# Minibinder variants against a Nif11 domain-containing protein

The target is a Nif11 domain-containing protein from an Acidobacteriota bacterium.

Target sequence: MLSPWQEDTMRNEMIGAVVRRAIEHPEFRQRLMDNPQEALAAHGFALEKADLAEIDKIRTRLQDGGDVEQQLVSIAENYGLNP

Starting binder: SSERAREIYEEIKEALREALRKGASFEEILRLAKELMEKVGKEDLKELFRVKFVERNGKPNEEIAEEIIRNPDFARERLRVYAFEAVREVYEEQ

Co-folded model of the target and the binder:
Amino acid sequence: MLSPWQEDTMRNEMIGAVVRRAIEHPEFRQRLMDNPQEALAAHGFALEKADLAEIDKIRTRLQDGGDVEQQLVSIAENYGLNP
Amino acid sequence: SSERAREIYEEIKEALREALRKGASFEEILRLAKELMEKVGKEDLKELFRVKFVERNGKPNEEIAEEIIRNPDFARERLRVYAFEAVREVYEEQ
């Protein structure tokens, strides 16, 4: 059974994968904004309830406008996308 | 084949279980999972994706499964995701 710290690490890895897909795939990005659970399922992501809550925070941040690609890159850095 | 893909995934999980029994740290387990998944060939990865996609969605999606072959960034991302899923699954057994 994972500790809360380890669960956060695992969540960050999964969310990072979602963000990377959104950066690289504009259709997925739009679907994620419109219907996140459908978008995640359509692109083969297995997310837990807490993972979905984090996705909702990301969606809210993107809805505030601005440069969506720059915001996604900044968000990706929080989830360890950099080498 | 689907059977081969499942066997590969289970073999990776068993390797993680053995490392955990020998006292490997969480970071060592995660590193090992990534290393083992990196060795999975593209055709096996596509089959693994197909199997897992049907398990989650109840139906296949060949268009996105074929993207595994055509898109190296997507393939690399799926390998990382499956390494992470294997670790999560092994720890849930504890």

Every structure and outcome here is a computed prediction, and none rests on a measurement.

## Binder helix 5 at target Met10 and Glu48

The first variant puts isoleucine in place of both Val87 and Arg88 of the binder, and is predicted to bind far worse than the starting baseline. Both original residues rest against target Met10, and Arg88 forms salt bridges with target Glu48 and Asp51. Isoleucine cannot pair with these acids, a plausible cost, but the variant has no reliable placement to inspect.

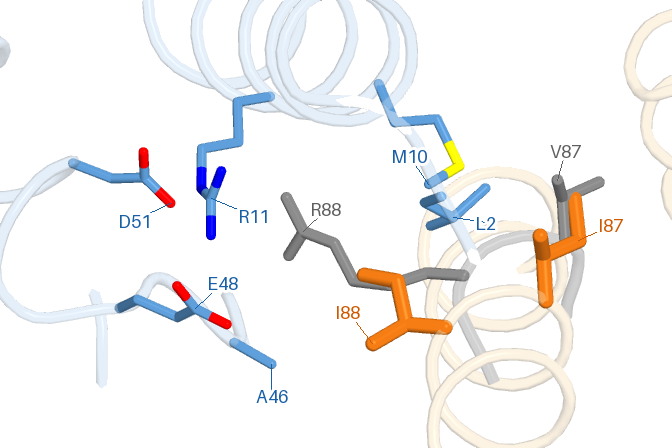
Isoleucine in place of Val87 and Arg88, with old side chains gray, new ones orange, and target residues, including Met10, Glu48 and Asp51, blue. Dashes in these pictures mark polar contacts in a single prediction; the text follows the consensus of the predictions, so the two can differ.

With methionine in place of Arg78 and lysine in place of Arg88, predicted binding is about the same, and the baseline stays. Met78 gives up a hydrogen bond to the backbone of target Gly44. Lys88 loses target Met10 and Asp51 but still pairs with target Glu48, suggesting that positive charge supplies much of what this position needs.

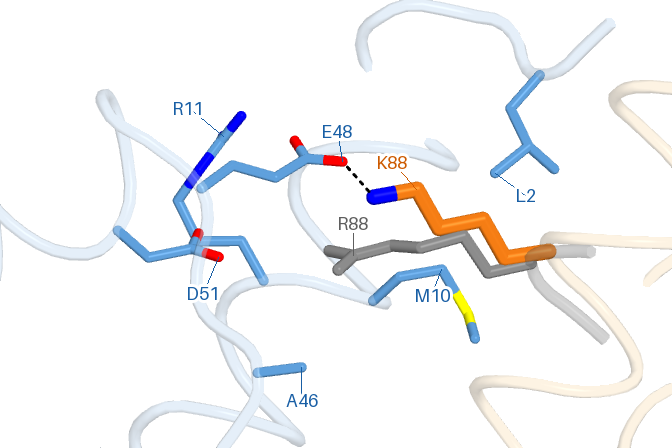
Lysine in place of Arg88, with target Met10, Glu48 and Asp51.

Asparagine in place of Phe49, together with phenylalanine in place of Arg88, gives far worse predicted binding. The mutations remove a helix 3 ring that lies against target Gly44 and the charge facing target Glu48. The modelled complex is too uncertain to show which loss matters more.

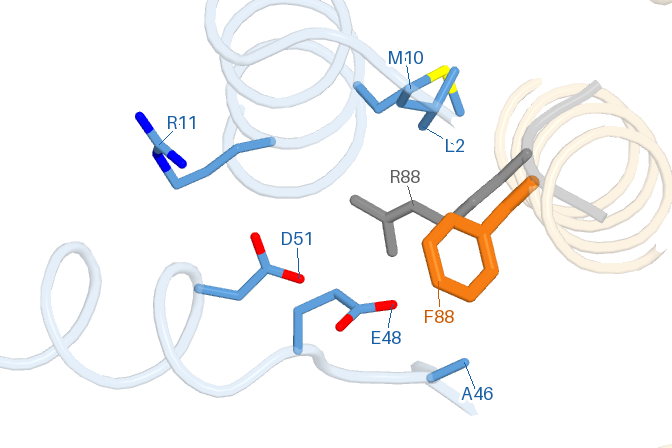
Phenylalanine in place of Arg88, with target Met10, Glu48 and Asp51.

## Around target Arg21 and His43

A variant with serine in place of Glu67 and leucine in place of Phe74 is predicted to bind better, and becomes the baseline. Ser67, in helix 4, drops a salt bridge to target Arg21, while position 74, in helix 5, moves from target Arg21 to His43. The binder shifts, losing some helix 3 contacts but bringing Lys34 to target Glu13 and Glu77 to target Phe45. This new seating may explain the gain, though neither mutation can be credited alone.

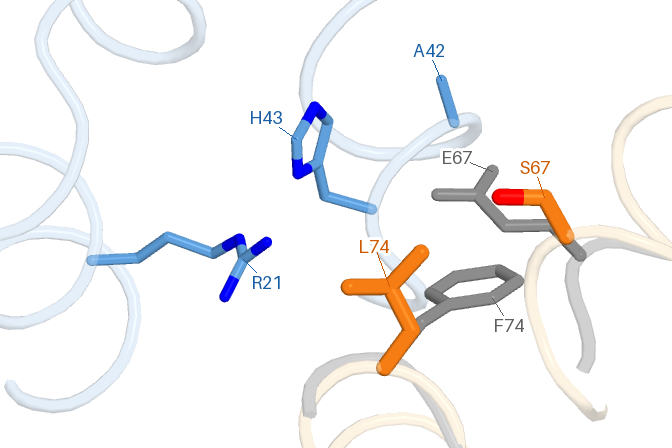
Serine in place of Glu67 and leucine in place of Phe74, with target Arg21, Ala42 and His43 and the old binder overlaid on the new pose.

## Target Met10 to Met14 and the backbone at Ala41

Valine in place of Ala65 and leucine in place of Phe84 make predicted binding far worse, and the pair is dropped. Position 65, in helix 4, has no lasting target contact either way, and Leu84, in helix 5, keeps the ring's partners, target Met10, Glu13 and Met14. The binder shifts and loses packing on target Gly44 and Phe45, but the mutated residues' own contacts do not explain the result.

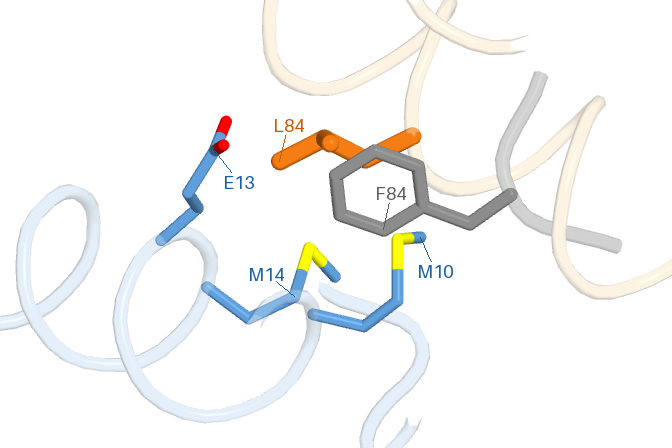
Leucine in place of Phe84, with target Met10, Glu13 and Met14.

Glutamine in place of Phe53, again with leucine in place of Phe84, is predicted to bind better, and both join the baseline. Where Phe53 has no stable contact, Gln53 hydrogen-bonds from helix 3 to the backbone of target Ala41 and Ala42. The binder shifts, and its Asn57 and Asn61 bond to the same stretch, while Leu84 keeps the same partners. Amide side chains suit exposed backbone, and since this variant and the previous one share Leu84, their difference points to positions 53 and 65.

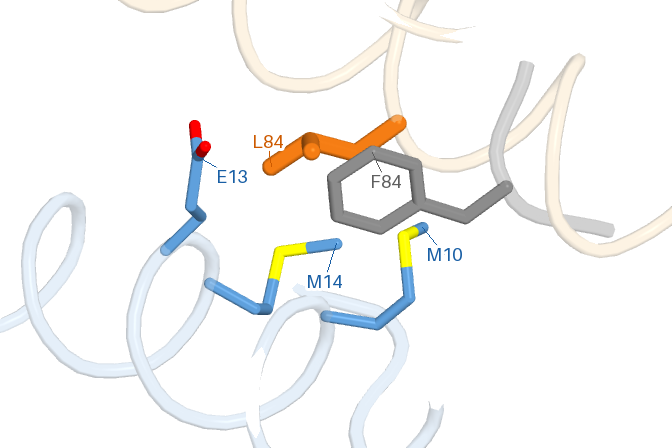
Leucine in place of Phe84 in the Gln53 variant, with target Met10, Glu13 and Met14.

## Binder helices 2 and 5

Lysine in place of Leu30 and aspartate in place of Glu77 lead to far worse predicted binding. Leu30 only grazes the target, whereas Lys30 pairs with target Glu13. The shorter Asp77 trades target Arg21 and Phe45 for Ala17 and Arg20, and several bonds to the backbone of target Ala41 and Ala42 disappear. The new salt bridges apparently cannot offset those losses.

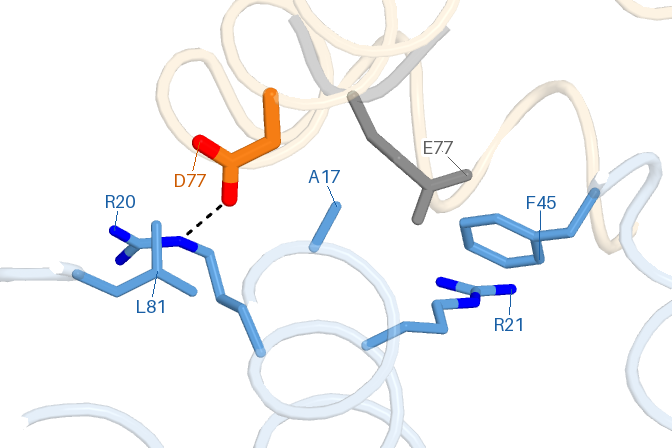
Aspartate in place of Glu77, with target Ala17, Arg20, Arg21 and Phe45.

With glycine in place of Lys34 and glutamate in place of Arg88, the design is predicted to bind far worse. It cannot be placed with any certainty, but chemistry suggests reasons. Glycine removes the salt bridge to target Glu13 and tends to loosen helices, while glutamate would face like charges on target Glu48 and Asp51.

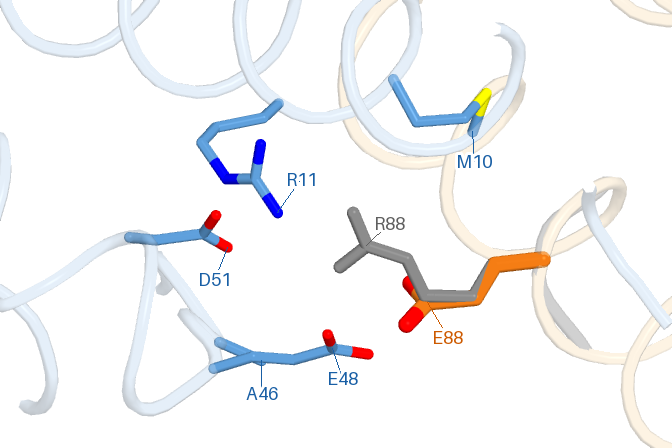
Glutamate in place of Arg88, overlaid on the earlier pose, with target Met10, Glu48 and Asp51.

Histidine in place of Leu30 plus tyrosine in place of Leu84 is expected to bind far worse. In the baseline, Leu30 skims target Met10 and Glu13, and Leu84 nestles against both and target Met14. Two polar rings may crowd this patch, although no dependable structure confirms it.

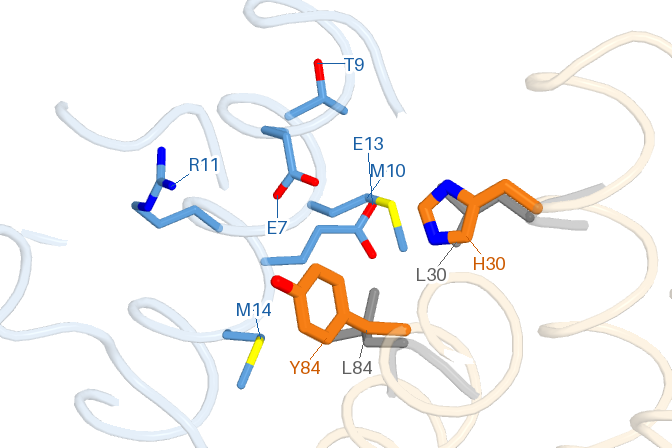
Histidine in place of Leu30 and tyrosine in place of Leu84, with target Thr9, Met10, Glu13 and Met14.

## The target's N terminus and His43 to Glu48

Putting valine in place of Arg56 and glutamate in place of Tyr91 leaves predicted binding far worse. Arg56 lies against target Ala46, and Tyr91 covers target Met1 and Leu2. Valine has less reach, and an acid seems a poor match for a greasy terminus near target Glu48, but the variant's position on the target is unresolved.

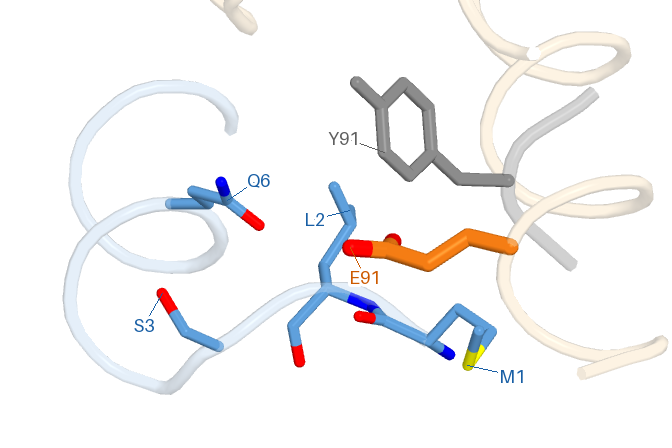
Glutamate in place of Tyr91, overlaid on the earlier pose, with target Met1, Leu2, Ser3 and Gln6.

The variant with histidine in place of Ile64 and asparagine in place of Arg88 is predicted to bind far worse. His64 keeps the packing against target His43 and adds hydrogen bonds to it and to target Arg21. Asn88, short and neutral, loses the salt bridges and only brushes target Met10. Every variant lacking a positive charge at 88 fares badly, which implicates that charge, though each carries a second mutation.

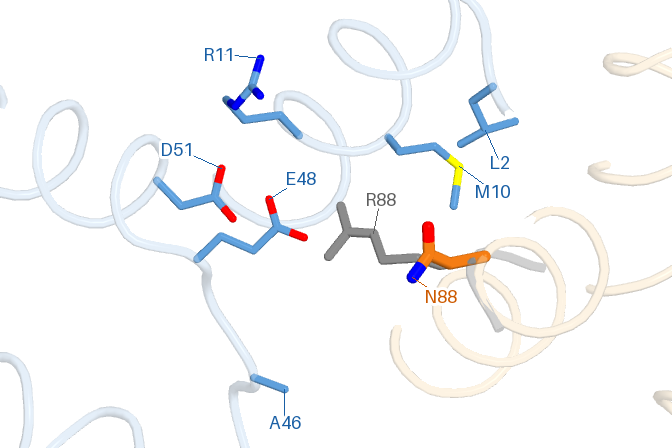
Asparagine in place of Arg88, with target Met10, Glu48 and Asp51.

## Binder helix 5 at target Glu24 and His25

Histidine in place of Asp73 is predicted to bind worse. It replaces a like-charge pairing with target Glu24 by packing, which looks favorable locally. Elsewhere, however, binder Gln53 and Asn61 lose bonds to the target backbone and Glu77 leaves target Phe45, which may outweigh the relief.

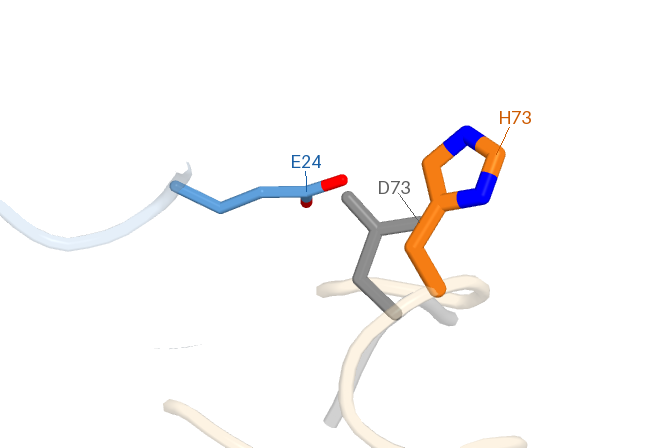
Histidine in place of Asp73, with target Glu24.

Tyrosine in place of Asp73 also worsens predicted binding. The ring finds no steady partner, and binder Asn61 and Glu77 again lose contacts. Aspartate may help seat this end of the helix despite the nearby acid, and it stays in the baseline.

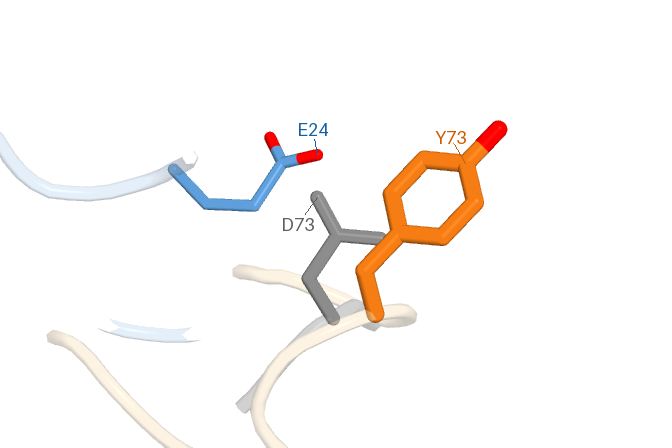
Tyrosine in place of Asp73, with target Glu24.

With proline in place of Leu74, the binder is predicted to bind worse. Leucine lies against target Arg21 and His25, whereas proline hardly reaches the former, and binder Glu77 loses target Arg21 and Phe45. Proline's compact ring and constrained backbone probably fit this spot poorly.

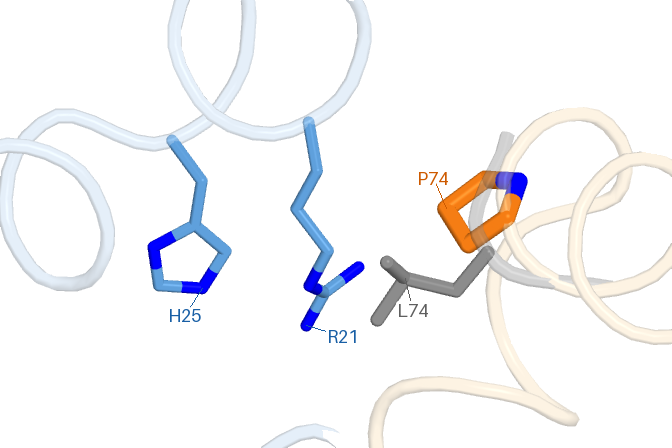
Proline in place of Leu74, with target Arg21 and His25.

Isoleucine in place of Leu74 is predicted to bind better and is carried into the baseline. It touches the same target Arg21 and His25, while binder Ile64 gains target Ala42 and Arg88 loses its bridge to target Asp51. The different branching may fit more snugly, but the contacts give no clear explanation.

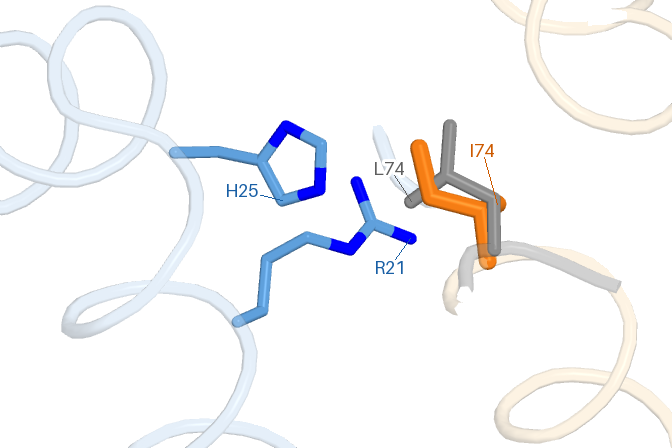
Isoleucine in place of Leu74, with target Arg21 and His25.

## Binder helix 5 from Leu84 to Tyr91

Tyrosine in place of Leu84, now alone, gives worse predicted binding. It keeps target Met10 and hydrogen-bonds to target Glu13, but loses target Met14. The binder shifts, and its Gln53 and Asn57 release the target backbone, so the larger, polar ring seems to cost contacts some distance away.

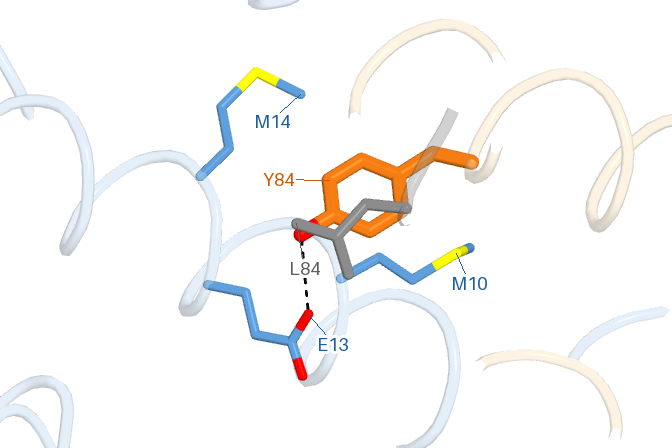
Tyrosine in place of Leu84, with target Met10, Glu13 and Met14.

A variant with glutamine in place of Glu85 is predicted to bind worse. Glu85 only brushes target Met14, Gly44 and Ala46, and Gln85 has no persistent contact. So small a change in contacts does not account for the outcome.

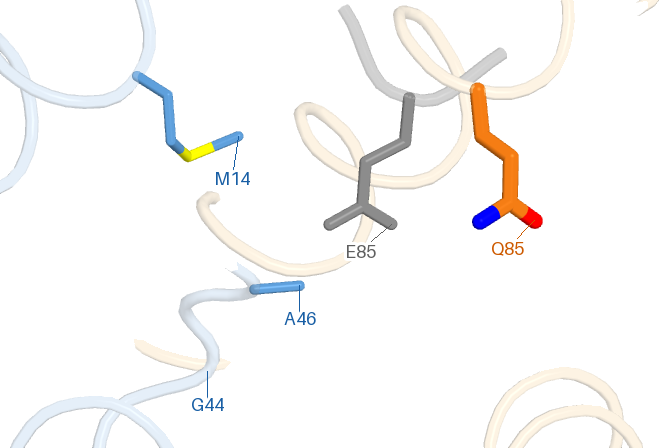
Glutamine in place of Glu85, with target Met14, Gly44 and Ala46.

Arginine in place of Tyr91 leaves predicted binding essentially unchanged, and tyrosine stays. Arginine loses a backbone hydrogen bond with target Met1, but keeps target Leu2, reaches target Met10 and pairs with target Glu48. The gains and losses appear to cancel.

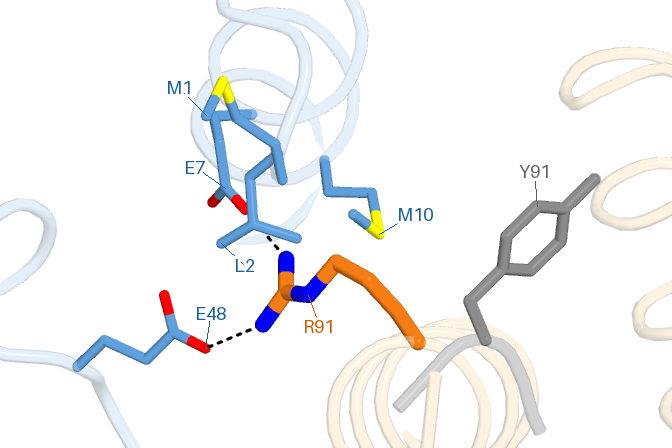
Arginine in place of Tyr91, with target Met1, Leu2, Met10 and Glu48.

## The whole interface

The best design carries Gln53, Ser67, Ile74 and Leu84, and is predicted to bind far better than the start, with a confidently modelled interface.

Final binder: SSERAREIYEEIKEALREALRKGASFEEILRLAKELMEKVGKEDLKELFRVKQVERNGKPNEEIAESIIRNPDIARERLRVYALEAVREVYEEQ

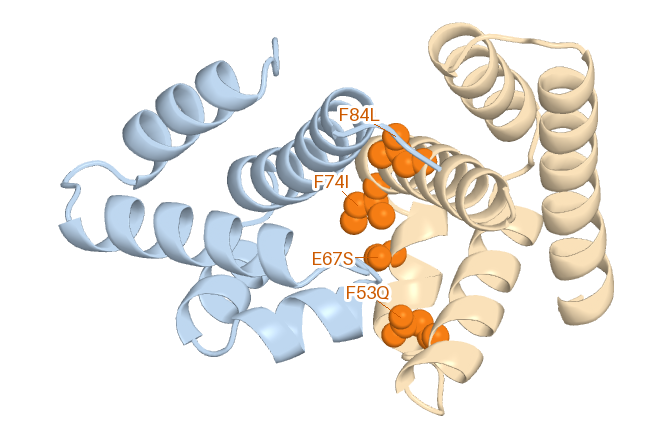
The final complex, with the target pale blue, the binder pale orange and side chains that differ from the start as orange spheres.

The predictions favor a hydrophobic face over target Leu2, Met10 and Met14, supplied by binder Phe26, Val81, Leu84, Val87 and Tyr91, with arginine tolerated at 91. Complementary charges surround it: arginine or lysine at 88 for target Glu48, Lys34 and Arg80 for target Glu13, and Glu77 for target Arg21. They also favor amides at 53 and 57 for the backbone of target Ala41 and Ala42, and isoleucine at 74 against target Arg21 and His25.

Single mutations argue against proline at 74, tyrosine at 84, histidine or tyrosine at 73, and glutamine at 85. Paired mutations warn, less directly, against a neutral or acidic residue at 88 and an acid at 91. In these models, a new local contact does not pay when it comes with the loss of hydrogen bonds to the backbone of target Ala41 and Ala42.